The target, a DUF4265 domain-containing protein: MSSPAGPERPPRAADRIKVWFRPAPREGRPPYDTEGLWATRLGPDTARVDNAPFLQDGVAEGETVRFRTDADGVHWAVGRAAGSGNCTVRVLPLPDGPLGRDAGAVHERLAAYGLTGEVFSADFPLIALTVPGGADLRGVKELLARGRDEGWWHFEVSCVTDAWRAA

The starting design, an 80-residue minibinder: GAEFKLIEEDGKLRIIIKIGGSDIWVPTKAKTKEEALAELKRKRQHVIDNRETEASKDPFIFAYTAQFWEMNIKEVKKEL

This is the structural model for those sequences.
């Protein structure tokens, strides 16, 4: 018996699909055609979203979406099948703020509260973050508001839970 | 992270950004890279021309939109 020498593709990776979302048209938001999110297929027309979206509103990492597959084999989200308990927050550092465009430093501050996520790019340092249901939601709200008020960042909360609203 | 792609195919231009768990398709009416650059500059200028109204209504969306178009302008310029 030899020890595993290289990576082995996990069985869950074989179930990964891309689910596409069309944002509702809105004044003041840039028109995006679509955003496709990696998801873990759970059934014939359901999948669990693997990441916080950069563009789509009303979607959080870990939720189960229902999808329909078109004639070209593309999976399109048609609604939520189950919530995750997670929220989605997006943060954009202020270039003139104390951290400048340093999305890594901003991400580090938020990670102390249990938020996880990803930076878009150095040229567009938008950070898309998951707020886990077990996080200190009041503390997260206060941190985000303080940073906005002190000129560190702008933020939006694109997907919320009842727990978030009550906190 | 982000991987920026411009695809010219069948008289159409597609702008695709791949980042982390997301693929993002940027709508464009342009058929060429030069047309796309002009379109993106007009979109960015429109945001800037309306900054007094847009920034006071929603500073996040203003900054987001301006930077998103600027990033796309920079990437299209690299392809010219």
């Amino acid at each position: 018996m030899s020890s595993p020498a290289g990576p082995e593709r996990p069985p869950r990776a074989a179930d990964r699909i891309k689910v596409w979302f069309r944002p509702a048209p809105r004044e003041g938001r840039p028109p995006y055609d679509t955003e496709g999110l990696w998801a873990t297929r759970l059934g014939p027309d359901t999948a669990r979203v693997d990441n916080a979206p950069f563009l789509q509103d009303g979607v959080a990492e870990g939720e189960t979406v229902r999808f329909r597959t078109d004639a070209d084999g593309v999976h399109w989200a048609v609604g939520r099948a189950a919530g995750s308990g997670n929220c989605t927050v997006r943060v954009l550092p202020l270039p003139d703020g104390p951290l400048g465009r340093d999305a890594g430093a901003v991400h580090e501050r938020l990670a102390a509260y249990g938020l996880t996520g990803e930076v878009f790019s150095a040229d567009f340092p938008l950070i898309a973050l998951t707020v886990p249901g077990g996080a200190d939601l009041r503390g997260v709200k206060e941190l985000l508001a303080r940073g906005r008020d002190e000129g560190w960042w702008h933020f939006e909360v694109s997907c919320v839970t009842d727990a978030w609203r009550a906190a | 992270g982000a991987e920026f792609k411009l695809i010219e195919e069948d008289g159409k231009l597609r702008i695709i950004i791949k980042i982390g768990g997301s693929d993002i398709w940027v709508p464009t009416k342009a058929k060429t890279k030069e047309e796309a650059l002009a379109e993106l500059k007009r979109k960015r200028q429109h945001v800037i021309d309306n900054r007094e109204t847009e920034a006071s209504k929603d500073p996040f969306i203003f900054a987001y939109t301006a930077q998103f178009w600027e990033m796309n302008i920079k990437e299209v310029k690299k392809e010219l």

The site has two parts. The binder's third strand pairs with the target's backbone between Asp33 and Trp38. Its second helix lies across a largely hydrophobic surface that includes the target's Pro30, Leu55, Leu92, Phe120, Phe124 and Leu126, with Asp123 nearby.

Every structure and binding outcome here is predicted by a model, not measured. Each mutant is made from the running best and compared with it.

## Mutant 1: S56Y

S56Y, in a binder loop, is computed to be favorable and becomes the running best. Neither serine nor tyrosine holds a steady contact with the target here, and binder Trp69 loses its contact with target Pro30. The contacts do not explain the gain.

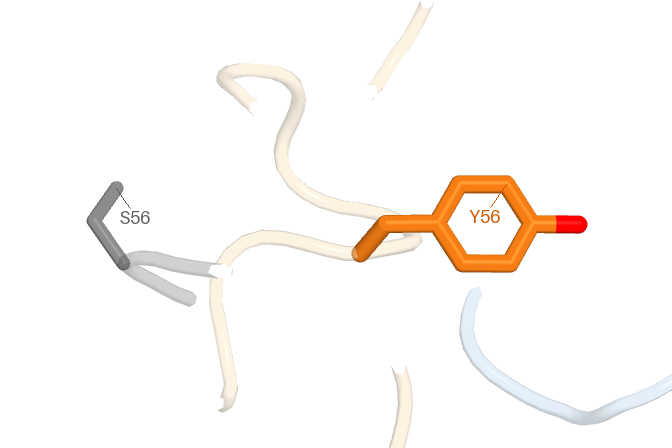
S56Y, with the old binder overlaid on the new pose, the old side chain gray and the new one orange; target residues, blue in the close-ups, are too distant to appear here. Dashes in these pictures mark polar contacts in a single prediction; a bond that most other predictions lack is treated as absent in the text.

## Mutant 2: A55S

Next door in the loop, A55S makes no appreciable difference and is not kept. Alanine rests against target Glu27, whereas serine only grazes target Arg29, so the alanine contact seems to be worth little.

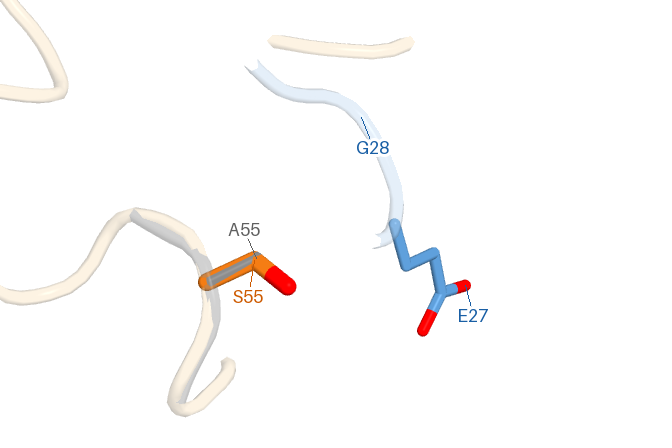
A55S beside target Glu27 and Gly28.

## Mutant 3: I24V

With I24V, in the third strand, the modelled interface deteriorates sharply, and Ile24 stays. Isoleucine reaches the target's Glu35, Leu55 and Phe120, while valine retains only Leu55. Valine is just one carbon smaller, but that carbon probably fills space that matters: a conservative edit can be costly.

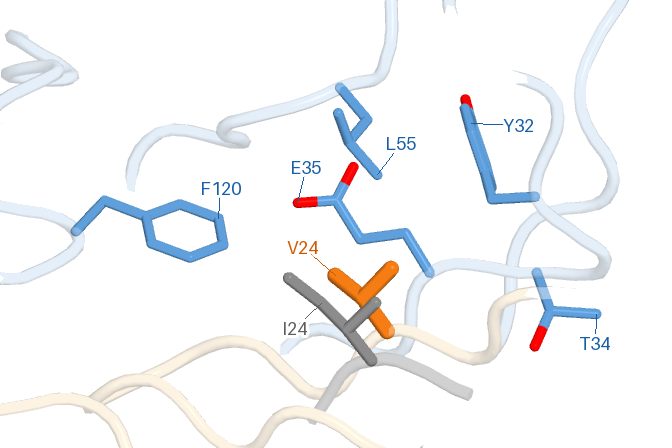
I24V among target Tyr32, Thr34, Glu35, Leu55 and Phe120.

## Mutant 4: M71D

M71D, in the second helix, underperforms badly in silico and is dropped. Methionine lies against the target's Phe120 and Phe124. Aspartate gives up both rings and sets a negative charge near target Asp123, so lost hydrophobic contact and repulsion likely combine.

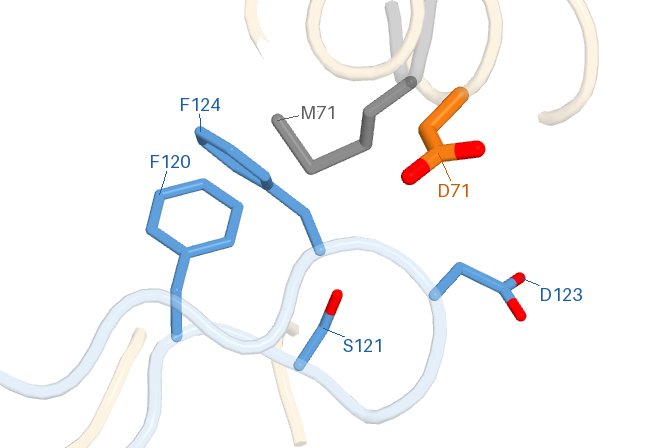
M71D with target Phe120, Ser121, Asp123 and Phe124.

## Mutant 5: W25G

W25G, in the third strand, is superior by the score and is carried forward. The indole's contact with target Trp20 disappears, while the backbone hydrogen bond to target Thr34 survives. Nearby, binder Ile19 meets target Glu118, and the backbones of binder Gly20 and Gly21 gain hydrogen bonds to target Trp38 and Glu118, respectively. Glycine is usually a poor strand residue, but shedding the bulky ring may let this strand settle better.

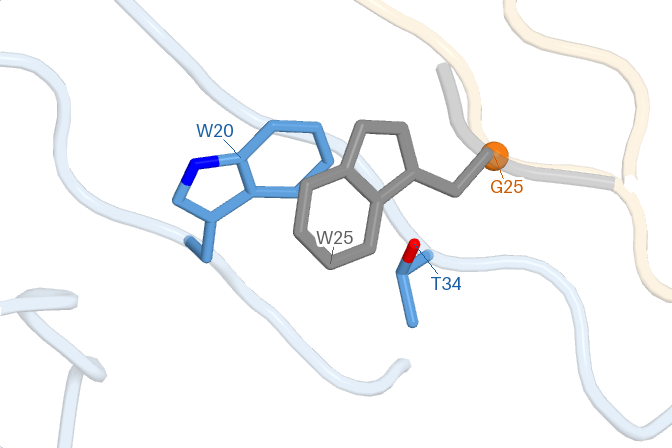
W25G next to target Trp20 and Thr34.

## Mutant 6: T65V

T65V, in the second helix, comes out about level with the running best, which stands. Threonine's hydrogen bond to the backbone of target Gly28 gives way to a nonpolar contact with target Pro31. The side chains are similar in size, and this exchange may roughly balance, along with gains and losses on the binder's strands.

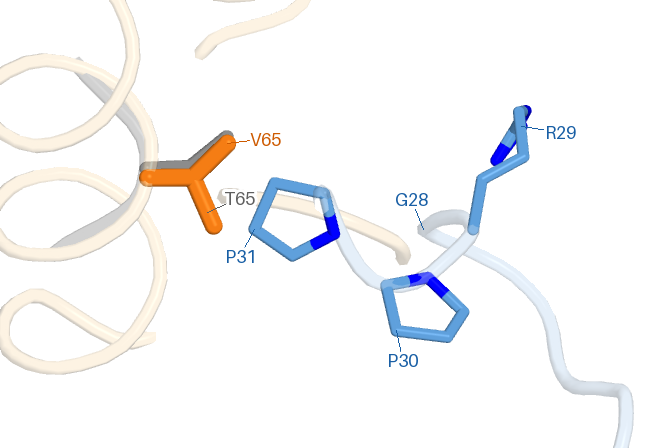
T65V along target Gly28, Arg29, Pro30 and Pro31.

## Mutant 7: A2V

Near the binder's N-terminus, A2V is computed to be unfavorable and is discarded. Alanine only skims target Phe120 and Ser121, and valine makes firmer contact with the latter. However, binder Ile19, Asp23 and Ile24 lose packing with target Glu118, Lys18 and Glu35, respectively. The local gain may come at the expense of the fit elsewhere.

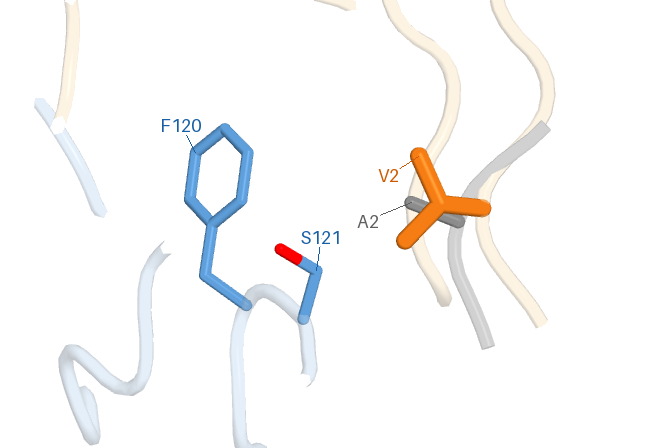
A2V near target Phe120 and Ser121.

## Mutant 8: W69L

With W69L, in the second helix, the modelled interface improves, giving a new running best. Tryptophan leans on target Pro30, and leucine on Pro31 instead. Binder Arg14 gains a salt bridge to target Asp33, and binder Gly25 adds backbone hydrogen bonds to target Asp33 and Thr34, though binder Ile19 and Gly20 lose contacts. The smaller hydrophobic residue plausibly accommodates the target's proline-rich loop more easily.

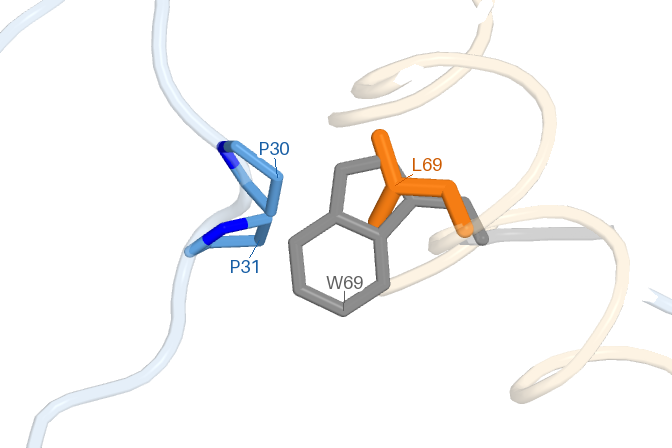
W69L against target Pro30 and Pro31.

## Mutant 9: I61S

I61S, early in the second helix, is neutral in silico and is not adopted. Isoleucine touches target Gly28, while serine only brushes Gly28 and Arg29. New contacts elsewhere, including a hydrogen bond from binder Thr65 to the backbone of target Gly28, may compensate.

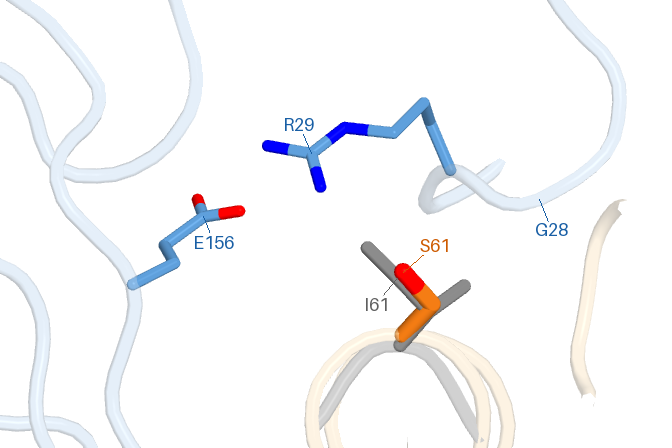
I61S with target Gly28, Arg29 and Glu156.

## Mutant 10: R14Y

In the second strand, R14Y leaves the prediction essentially unchanged, so arginine remains. Its salt bridge to target Asp33 and hydrogen bond to Thr34 are replaced by a tyrosine that hydrogen-bonds to Asp33 and rests against it. A positive charge appears dispensable here.

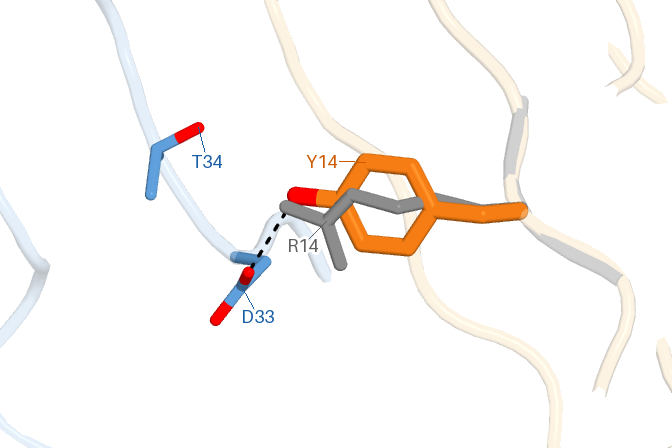
R14Y facing target Asp33 and Thr34.

## Mutant 11: P27L

P27L, in the third strand, roughly ties with the running best and is set aside. Proline sits against target Tyr32 and Asp33, whereas leucine bonds to Asp33 through its backbone. Binder Val26 picks up contact with target Tyr32, perhaps covering the loss.

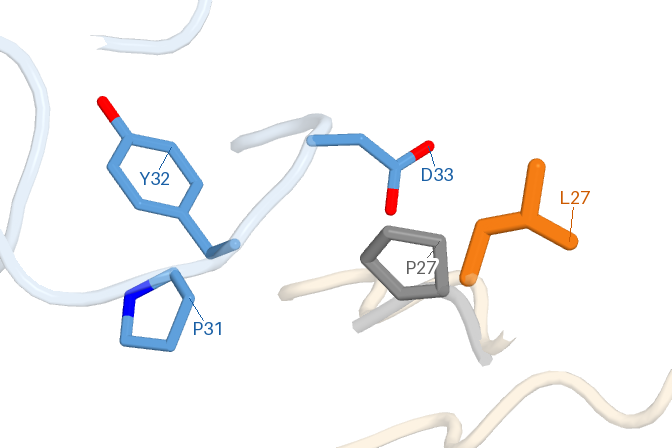
P27L beside target Pro31, Tyr32 and Asp33.

## Mutant 12: F68E

F68E, in the second helix, is far inferior by the score and is rejected. Phenylalanine nestles among the target's Pro30, Pro31, Leu55 and Phe124. Glutamate keeps only Phe124 and approaches the like charge of target Asp33. As with M71D, the likely cause is an acid replacing a hydrophobic anchor close to another acid.

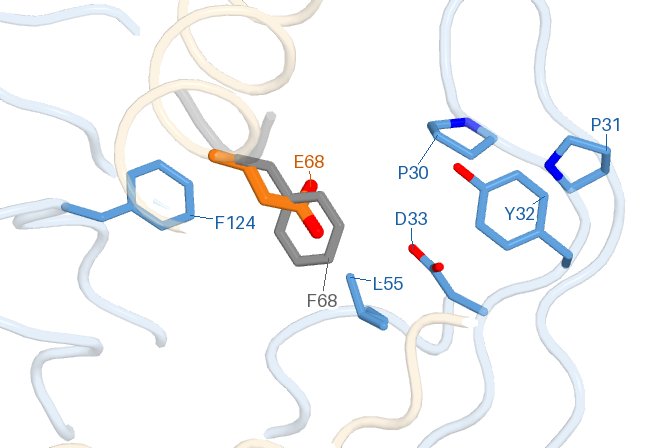
F68E amid target Pro30, Pro31, Tyr32, Asp33, Leu55 and Phe124.

## Mutant 13: P27F

Back in the third strand, P27F is computed to be neutral, and proline stays. Phenylalanine touches target Asp33 and makes a backbone hydrogen bond to it. Binder Val26 again takes over target Tyr32, while binder Arg14 loses its polar contacts. Position 27 seems to tolerate quite different nonpolar shapes.

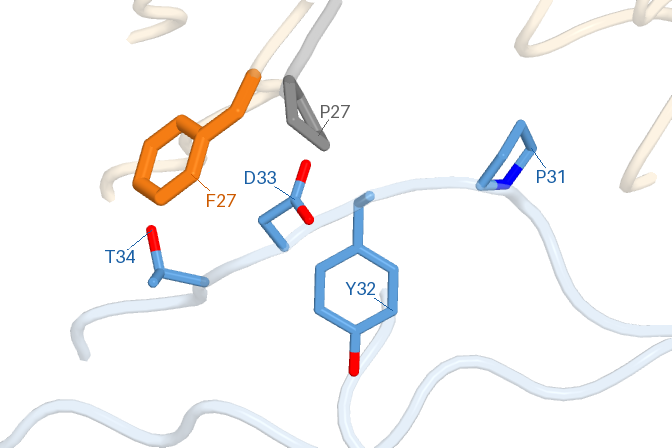
P27F with target Pro31, Tyr32, Asp33 and Thr34.

## Mutant 14: G21I

With G21I, at the start of the third strand, the modelled interface holds steady, and the edit is not kept. Glycine's backbone hydrogen bonds to target Trp38 and Glu118 are exchanged for packing against target Asn51, Phe54 and Glu118. Binder Gly20 now bonds to target Trp38, which may help even the trade.

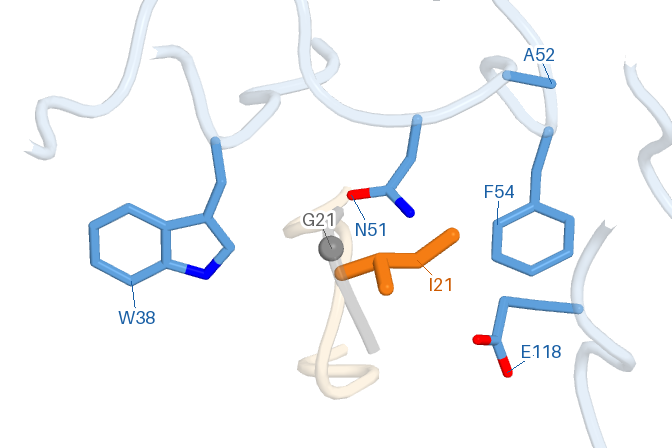
G21I among target Trp38, Asn51, Ala52, Phe54 and Glu118.

## Mutant 15: K74N

K74N, late in the second helix, performs much like the running best and does not replace it. Lysine forms a salt bridge with target Asp123, which asparagine hardly reaches. Salt bridges at an interface's edge often add little because water competes for the charges, and that may apply here.

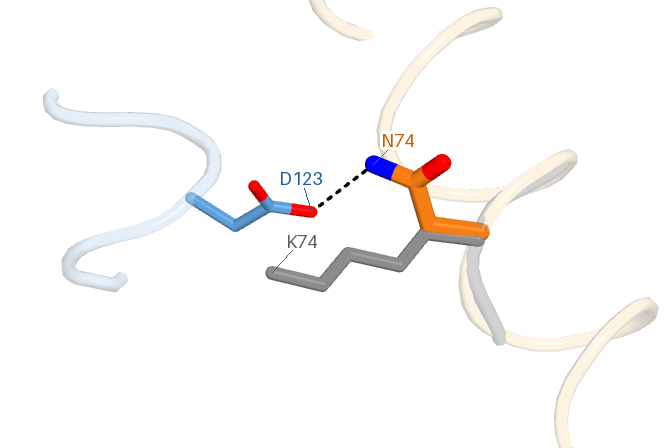
K74N opposite target Asp123.

## Mutant 16: Q67E

Q67E, in the same helix, brings no clear computed change, so glutamine stays. Glutamate keeps the contact with target Phe124, adds target Leu92 and forms a salt bridge with target Arg101. The cost of stripping water from the new charge may cancel these gains.

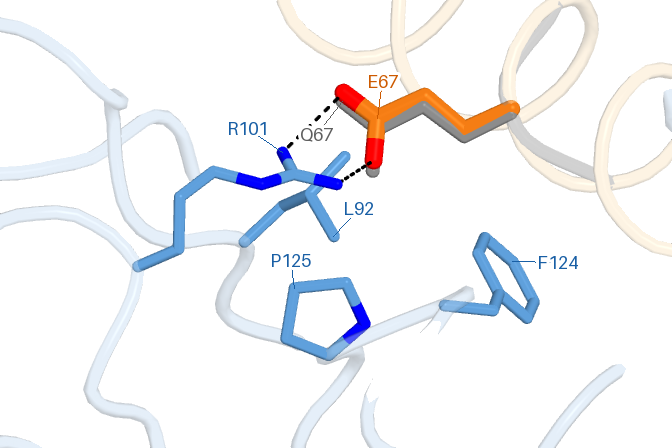
Q67E with target Leu92, Arg101, Phe124 and Pro125.

## Mutant 17: T65W

T65W, in the second helix, underperforms in silico and is dropped. In the running best, threonine rests on target Arg29. Tryptophan spreads over target Arg26 and Gly28 through Tyr32, hydrogen-bonding to the latter, but binder His46 and Tyr56 lose their hydrogen bonds to target Glu27. Since valine is tolerated, bulk that disturbs this target loop is a plausible cause. More contact need not mean a better fit.

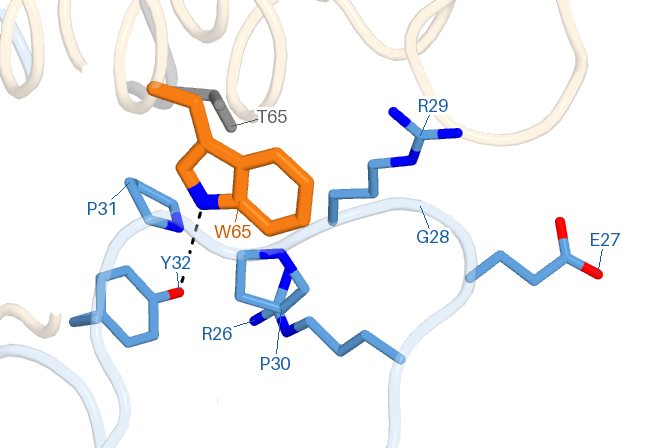
T65W along the target stretch from Arg26 to Tyr32.

## The overall best

Mutant 8 carries S56Y, W25G and W69L. It far outperforms the starting design in silico, and its interface is predicted with confidence.

Its sequence: GAEFKLIEEDGKLRIIIKIGGSDIGVPTKAKTKEEALAELKRKRQHVIDNRETEAYKDPFIFAYTAQFLEMNIKEVKKEL

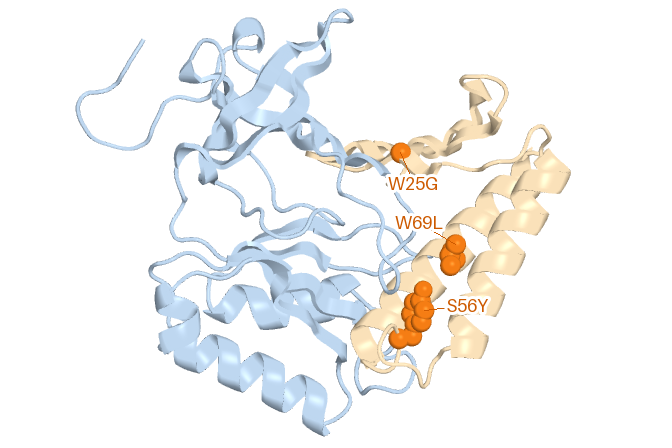
The whole final complex, with the target pale blue, the binder pale orange and the edits S56Y, W25G and W69L as orange spheres.

## What this target wants from a binder

The predictions favor a paired strand beside a hydrophobic helix face. Binder Ile24, Phe68 and Met71 appear to carry the interface, with sizable nonpolar side chains that together cover the target's Leu55, Phe120 and Phe124. Binder Phe60 and Tyr64 also make broad contacts, although no mutant tests them.

Elsewhere on the binder, the predictions prefer glycine at 25 and leucine at 69 to tryptophan, and a compact threonine or valine at 65. They also prefer tyrosine to serine at 56, which in the final model hydrogen-bonds to target Glu27 and Gly28. Binder positions 14, 21, 27, 55, 61, 67 and 74 tolerate the edits tried, even those that add or remove a salt bridge.

The edits to avoid, by these predictions, are shortening the binder's Ile24, enlarging its Ala2, placing a large ring at 65, and putting an acid at 68 or 71, where it meets hydrophobic surface and the target's Asp33 or Asp123.